Q: The target is an HTH hxlR-type domain-containing protein from unclassified Elusimicrobiota, possibly just one domain of it: MIMELLGHKDYIRVLLALDDKPLRFSALQKALSLKPTQLDRALKSLRKGHWIIPHVAPTAGGRILVEYRLGKRGTAFLRSFNVFSKDAARRTAALGYSEVAELRSLYR

The starting design is a 71-residue minibinder: DDDDDDDAEIENTLKKIAKYSGISKEEYKKKKKKGYNGLKKIAKKIGLSPKVTKKIFKMLVKSDYDVFKNQ

Modelled complex:
């Protein structure tokens, strides 16, 4: 349900981080400075809600790599959310990870 | 003005999404309150009026329902 997303700042931050490309758990953790338990909880909820899709990719070394990408639902949310953010950014600053920092300060 | 119509449309759309998601009435109420408060905090920080905020909320909810409906 979309209201669960709007009520959890970490969930929105995860979706924003995935807007550019799929990322693995460790990359998300570093980009967002989240504790492993916080990120794991967010990813489980976002998967259950179909906001993100886990993708299993083989590596050359035979290891299995799990990356997360936006699902159709997550992409539609960010498209609408970006319209909202672009209007605000036109008044204050450019979009991107700086908007994540600004939203982070709002949700402290 | 259109504010009352927007409120009804938002509420009806959210109820449809909650029905398809299988969310209990109590869970629906909690998530709705938390989500609306979250959006209001964003809007306040960037100086959007309540009217503009409601229209953006309507757009977000409708966009999510359209994705749901087309699955």
């Amino acid at each position: 349900m979309i209201m669960e997303l709007l009520g959890h700042k970490d969930y929105i931050r995860v979706l924003l981080a995935l807007d550019d490309k799929p990322l693995r758990f460790s990359a998300l953790q570093k980009a967002l400075s989240l504790k492993p338990t916080q990120l794991d909880r967010a990813l489980k909820s976002l998967r259950k809600g179909h906001w993100i899709i886990p993708h299993v990719a083989p590596t050359a070394g035979g290891r299995i790599l799990v990356e997360y990408r936006l699902g159709k639902r997550g992409t539609a949310f960010l498209r609408s959310f970006n319209v909202f953010s672009k209007d605000a950014a036109r008044r204050t600053a450019a979009l991107g990870y700086s908007e994540v920092a600004e939203l982070r300060s709002l949700y402290r | 003005d259109d504010d009352d119509d927007d409120d009804a449309e938002i509420e009806n759309t959210l109820k449809k999404i909650a029905k398809y998601s299988g969310i209990s009435k109590e869970e629906y109420k909690k998530k709705k309150k938390k989500g609306y408060n979250g959006l209001k905090k964003i809007a306040k920080k960037i100086g959007l009026s309540p009217k503009v905020t409601k229209k953006i909320f309507k757009m977000l909810v409708k966009s999510d329902y359209d994705v749901f409906k087309n699955q």

How does it sit on the target?

A: The prediction cannot place it reliably. All structures and changes in binding here are computed, not measured.

Q: What happens with the binder replacements I23W in a loop, G35W and I42V in helix 2, and F57Y in helix 3?

A: Predicted binding is weaker. The candidate has no dependable placement either, so contacts cannot explain why. The starting design remains the current lead.

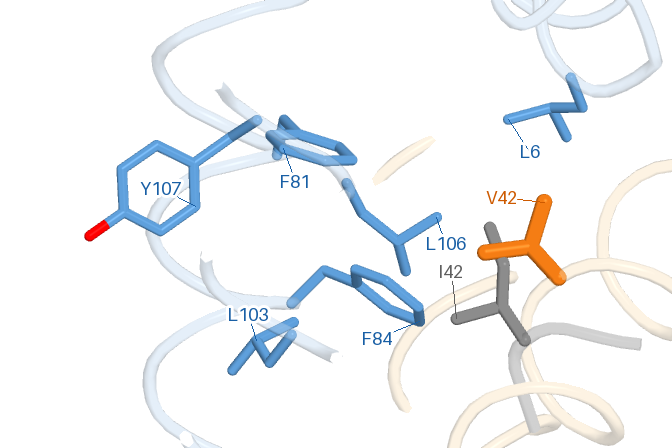
I42V near target Leu6, Phe81, Phe84 and Tyr107, with the old side chain gray, the new one orange and target residues blue. The close-ups each come from a single predicted structure, whose polar contacts are dashed; some don't hold up in repeat predictions, and the text doesn't count them.

Q: And V61Y, in helix 3?

A: It is disfavored by the calculation. Tyrosine is much bulkier than valine, but with the pose still uncertain, the cause is unknown.

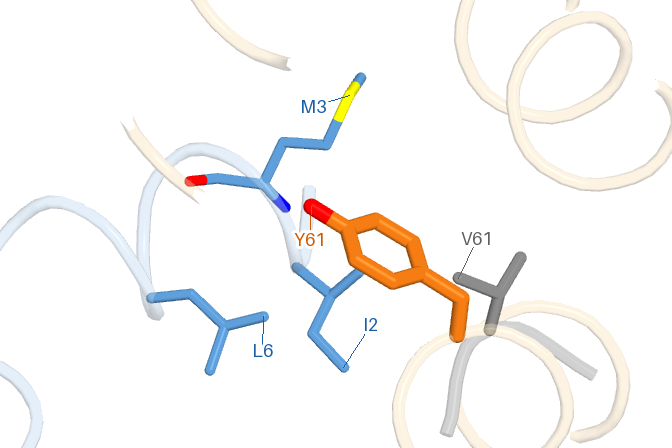
V61Y with target Ile2, Met3 and Leu6.

Q: What about F68L, near the end of that helix?

A: Predicted binding is stronger, and this becomes the current lead. The binder now has a defined pose, with Leu68 against target Arg73. Leucine may fit along arginine's hydrocarbon stem more easily than a rigid ring does.

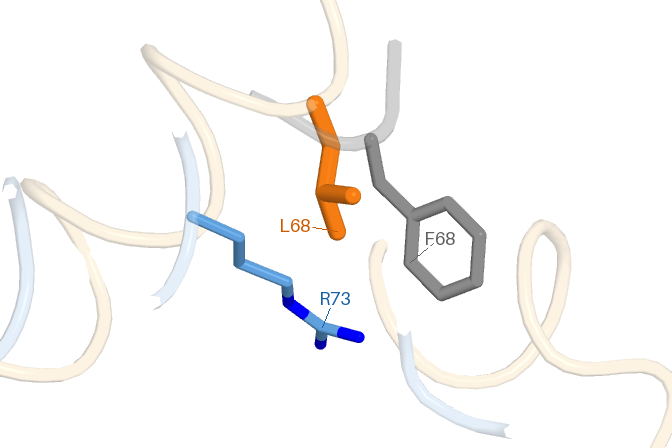
F68L beside target Arg73.

Q: How does K34N in helix 2 fare?

A: Predicted binding is about the same, so it is not kept. Lys34 lies against target Gly7 and His8 and hydrogen-bonds to the histidine, while the shorter asparagine only grazes Gly7. That hydrogen bond appears dispensable.

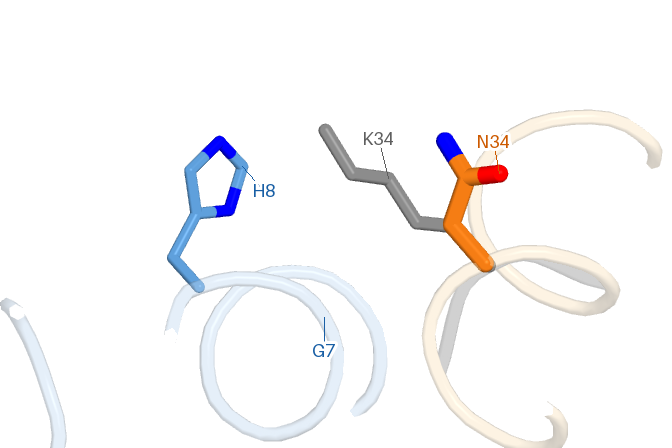
K34N with target Gly7 and His8.

Q: And G38M, a turn further along?

A: It is predicted to weaken binding. Gly38 just brushes target Leu6, and with methionine the pose becomes unreliable. There may be too little room for a long side chain.

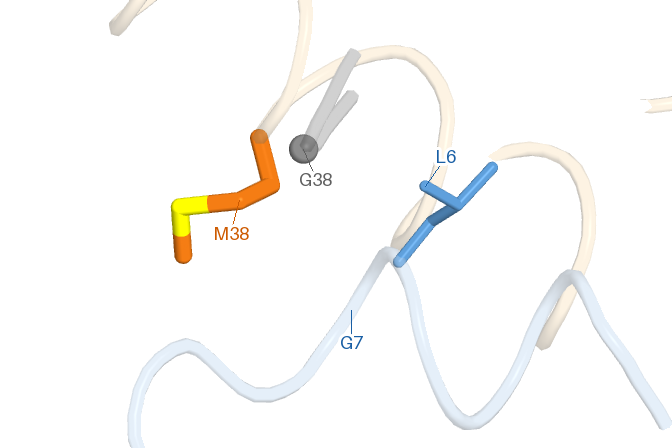
G38M near target Leu6 and Gly7.

Q: What do L39A and I46L do together in helix 2?

A: They leave predicted binding essentially unchanged, and neither is retained. Position 39 skims target Leu6 with either side chain. Position 46 stays on target Phe84 and exchanges Ala88 for Ser85, apparently an even trade overall.

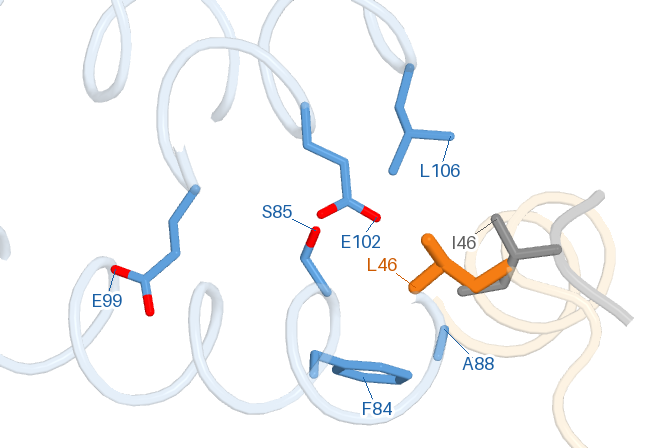
I46L with target Phe84, Ser85, Ala88 and nearby residues.

Q: What about L14G, Y28E, K32Q and N70G, spread over all three helices?

A: The calculation strongly disfavors them, and the pose is no longer dependable. In the current lead, Leu14 meets target Met3, Tyr28 meets Met1, Lys32 grazes Met3, and Asn70 has no consistent partner. Stripping hydrophobic surface from those methionines could hurt, as could putting glycines in helices.

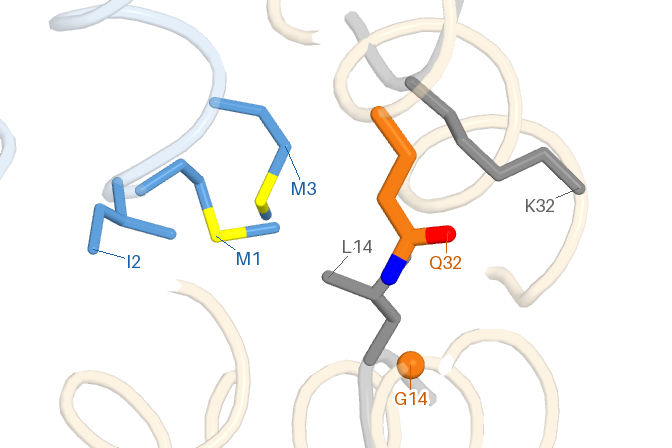
L14G and K32Q near target Met1, Ile2 and Met3.

Q: And I23Q, K32V, D64N and L68F?

A: Predicted binding is much weaker, with no trustworthy placement. Ile23 and Lys32 make only faint contacts in the current lead, but Asp64 touches target Ile2 and forms a salt bridge with Arg73, which Leu68 also meets. Removing that charge while undoing the helpful F68L plausibly disrupts the Arg73 site.

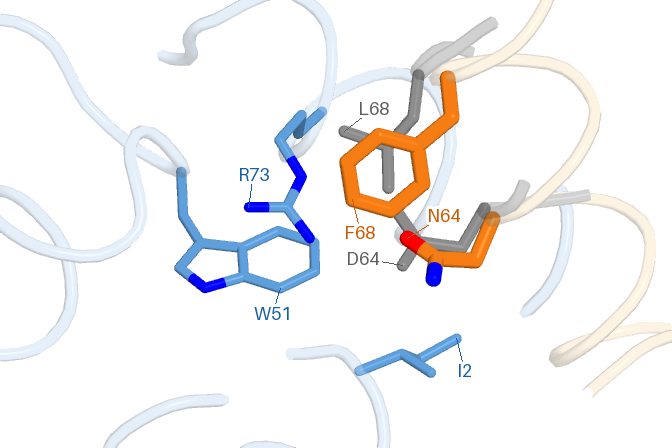
D64N and L68F with target Ile2, Trp51 and Arg73.

Q: What if I42V and I46L are paired?

A: They are predicted to strengthen binding greatly, giving a new current lead. Both positions leave target Phe84 for Leu106, with Val42 keeping the contact to Tyr107. Binder Leu39 gains target Phe81, Met59 gains Phe84, and Lys45 hydrogen-bonds to the backbone of Leu106. Reshaping these hydrophobic side chains seems to reseat helix 2. Each appeared earlier in other company without a gain, so neither can be credited alone.

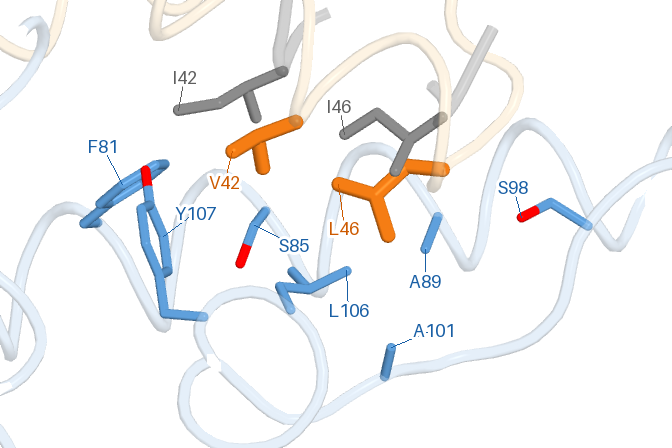
I46L and I42V with target Phe81, Leu106, Tyr107 and nearby residues.

Q: How about L60F, in helix 3?

A: It is favored by the calculation and carried forward. Leu60 touches target Ser80, Phe81 and Phe84; phenylalanine keeps these and also reaches Ile2, Leu6 and Phe77. The larger ring probably fills this hydrophobic pocket more completely. Binder Leu39, Val42 and Leu46 also settle against Phe84, although the Lys45 hydrogen bond goes.

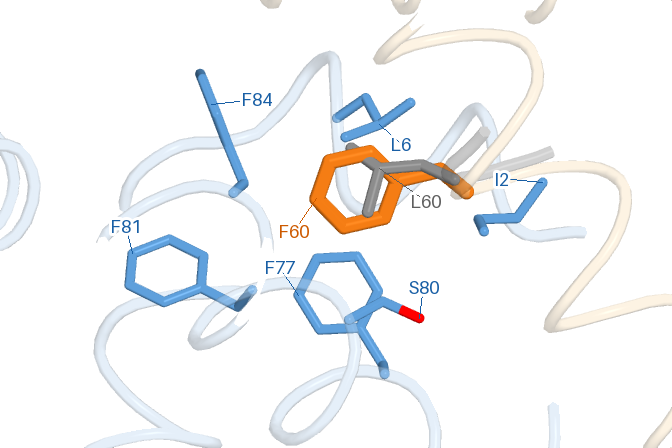
L60F among target Ile2, Leu6, Phe77, Ser80, Phe81 and Phe84.

Q: What comes of L14A and S21E in helix 1, with K34Y and S63D?

A: Predicted binding is stronger, and all four enter the current lead. Where Ser21 only brushed target Met1, glutamate rests against it, hydrogen-bonds to its backbone and forms a salt bridge with Arg73. Tyr34 adds contact with target Glu4 and trades the His8 hydrogen bond for one to the Gly7 backbone. Position 14 still meets target Met3, and position 63 still hydrogen-bonds to Ser80. The new contacts at 21 and 34 are plausible contributors, but neither is isolated.

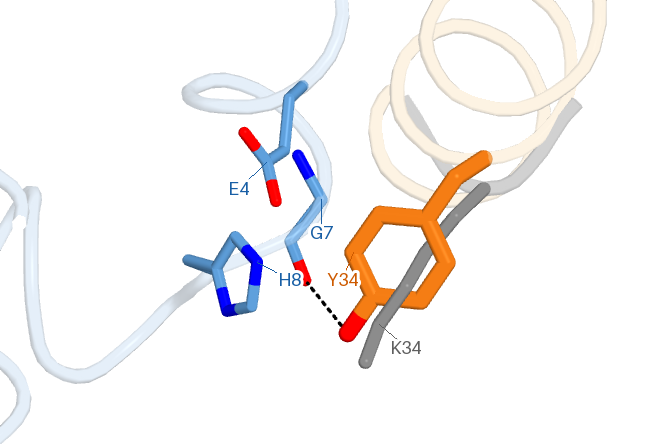
K34Y with target Glu4, Gly7 and His8.

Q: And Y28F, K31Y, L46I and D63N?

A: This candidate is heavily disfavored by the calculation. Tyr31 cannot make the salt bridge that Lys31 has with target Glu4. Leu46 reaches target Phe84, Ala101, Leu103 and Leu106, whereas isoleucine, branching nearer the backbone, keeps only Leu103. Position 28 shifts from target Met3 to Met1, and Asn63 preserves the Ser80 hydrogen bond. The losses at 31 and 46 are the likeliest causes.

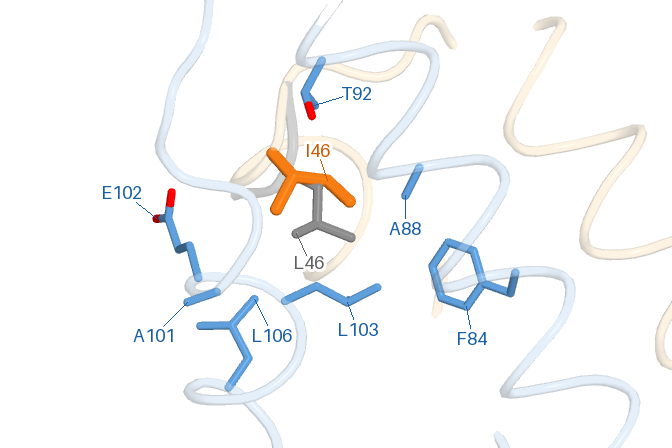
L46I with target Phe84, Ala101, Leu103, Leu106 and nearby residues.

Q: What about Y34K with I56P?

A: Together they are predicted to weaken binding sharply. Lys34 recovers the hydrogen bond to target His8 but gives up Glu4 and the Gly7 backbone bond. Pro56 touches target Phe84 as isoleucine did, yet binder Leu46 and Leu48 lose that ring, and Gly35 loses its backbone hydrogen bond with target Met3. Proline may distort helix 3, though its share of the loss is unknown.

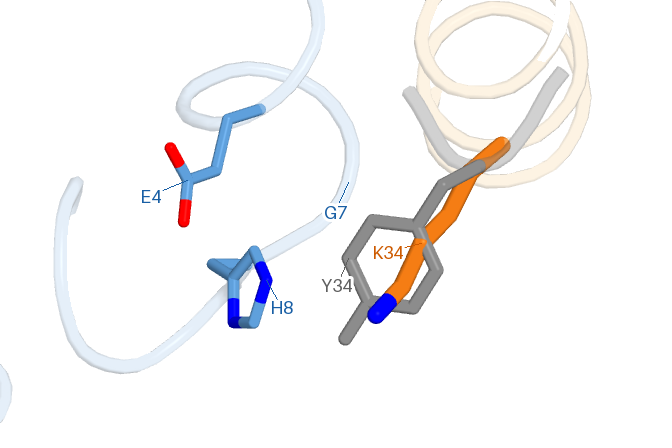
Y34K beside target Glu4, Gly7 and His8.

Q: How do A18K, Y28R, K32R and the loop replacement L48F fare?

A: Predicted binding is far weaker. Lys18 loses alanine's faint touch on target Met1, while both arginines still meet Met3. Phe48 adds target Ala88 to leucine's Phe84 and Arg91, but binder Leu46 loses Ala101 and Leu103, and Phe60 loses Ile2. The added bulk may displace established hydrophobic contacts.

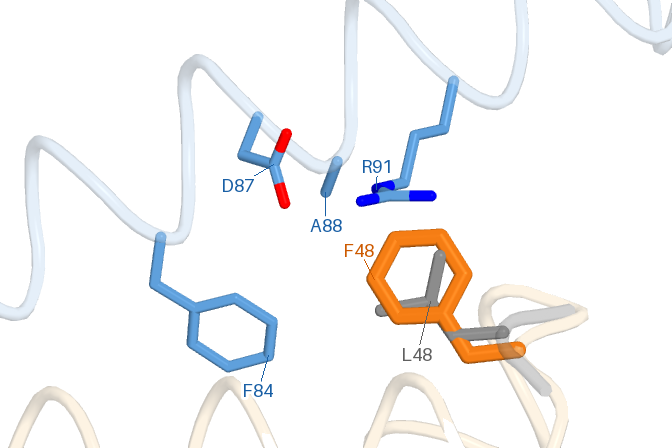
L48F with target Phe84, Asp87, Ala88 and Arg91.

Q: And I56Y alone, in helix 3?

A: The calculation disfavors it. Tyrosine keeps isoleucine's contact with target Phe84 and adds a hydrogen bond to Asp87. However, binder Lys55 comes close to the like-charged target Arg91, and Tyr28, Tyr34 and Val42 each lose a contact. The new bond apparently fails to repay those shifts.

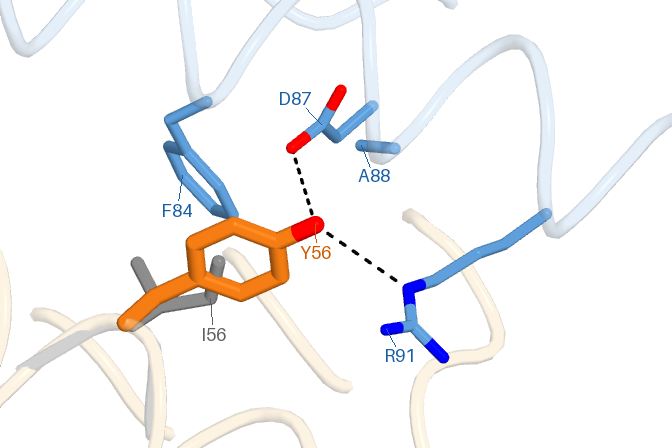
I56Y with target Phe84, Asp87, Ala88 and Arg91.

Q: What happens with E21V and F60L?

A: Predicted binding is much weaker. Val21 loses glutamate's hold on target Met1 and Arg73, and Leu60 reaches only Ser80 and Phe81 in the pocket. Binder Ala14, Tyr28 and Lys32 also leave target Met3. This fits the earlier preference for Phe60, though Glu21 may matter too.

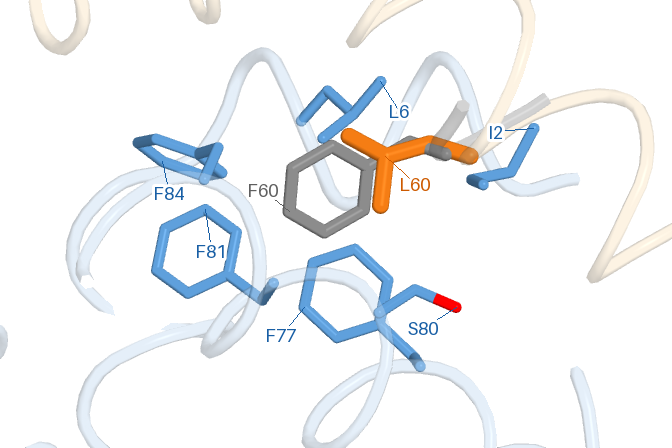
F60L among target Ile2, Leu6, Phe77, Ser80, Phe81 and Phe84.

Q: What about I17L, in helix 1?

A: It is predicted to weaken binding severely. Ile17 lightly touches target Met1, Ile2 and Arg73, while leucine grazes only Ile2. Binder Glu21 loses its hydrogen bond to Met1, Lys31 its packing against target Glu4, and Phe60 its contact with Ile2. Isoleucine's shape may help position the target's N-terminus for these other residues.

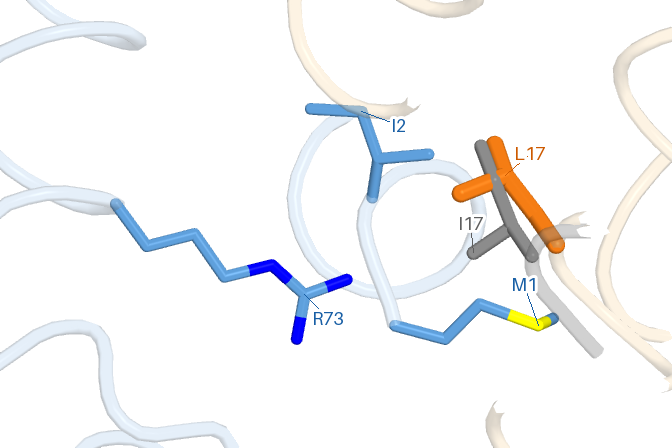
I17L near target Met1, Ile2 and Arg73.

Q: And G35L in helix 2, with V52E, M59L and D64L in helix 3?

A: They are strongly disfavored by the calculation, and the pose becomes uncertain. In the current lead, Gly35 makes a backbone hydrogen bond with target Met3, a close approach that leucine could obstruct. Leu64 cannot form aspartate's salt bridge with target Arg73. The contacts of Val52 with target Arg91 and of Met59 with Ser80 and Val83 may also suffer, so the blame cannot be divided.

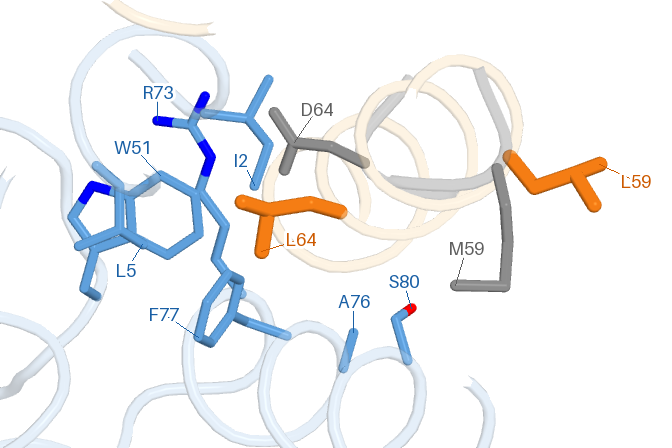
D64L and M59L laid onto the current lead's pose, with target Ile2, Arg73, Ser80 and nearby residues.

Q: Which design comes out best overall?

A: The one carrying L14A, S21E, K34Y, I42V, I46L, L60F, S63D and F68L. Its interface is confidently modelled, and its predicted binding is far stronger than the starting design's. Its sequence is: DDDDDDDAEIENTAKKIAKYEGISKEEYKKKKKYGYNGLKKVAKKLGLSPKVTKKIFKMFVKDDYDVLKNQ

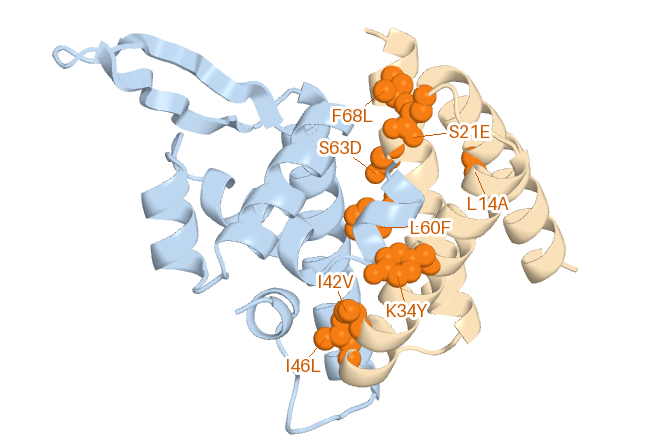
The final complex, with the target pale blue, the binder pale orange and side chains that differ from the start as orange spheres.

Q: What does this target want from a binder?

A: The predictions favor a hydrophobic center. Binder Phe60 fills the pocket lined by target Ile2, Leu6, Phe77, Phe81 and Phe84, while aliphatic Leu39, Val42, Leu46, Leu48 and Ile56 surround Phe84. At target Arg73, they favor leucine at binder position 68 and acidic residues at 21 and 64. Along the target's N-terminus, they favor Ile17 for shape, Lys31 opposite target Glu4, Tyr34 at Gly7, and Gly35 for a close backbone approach to Met3. Of these preferences, those at 17, 56, 60 and 68 have support from single replacements; the rest are inferred from contacts and combined changes.

The predictions argue against leucine at 17, methionine at 38, tyrosine at 56 and, less certainly, helix-disrupting replacements or removal of the salt bridges. They also caution against gaining a hydrogen bond at the cost of the surrounding packing.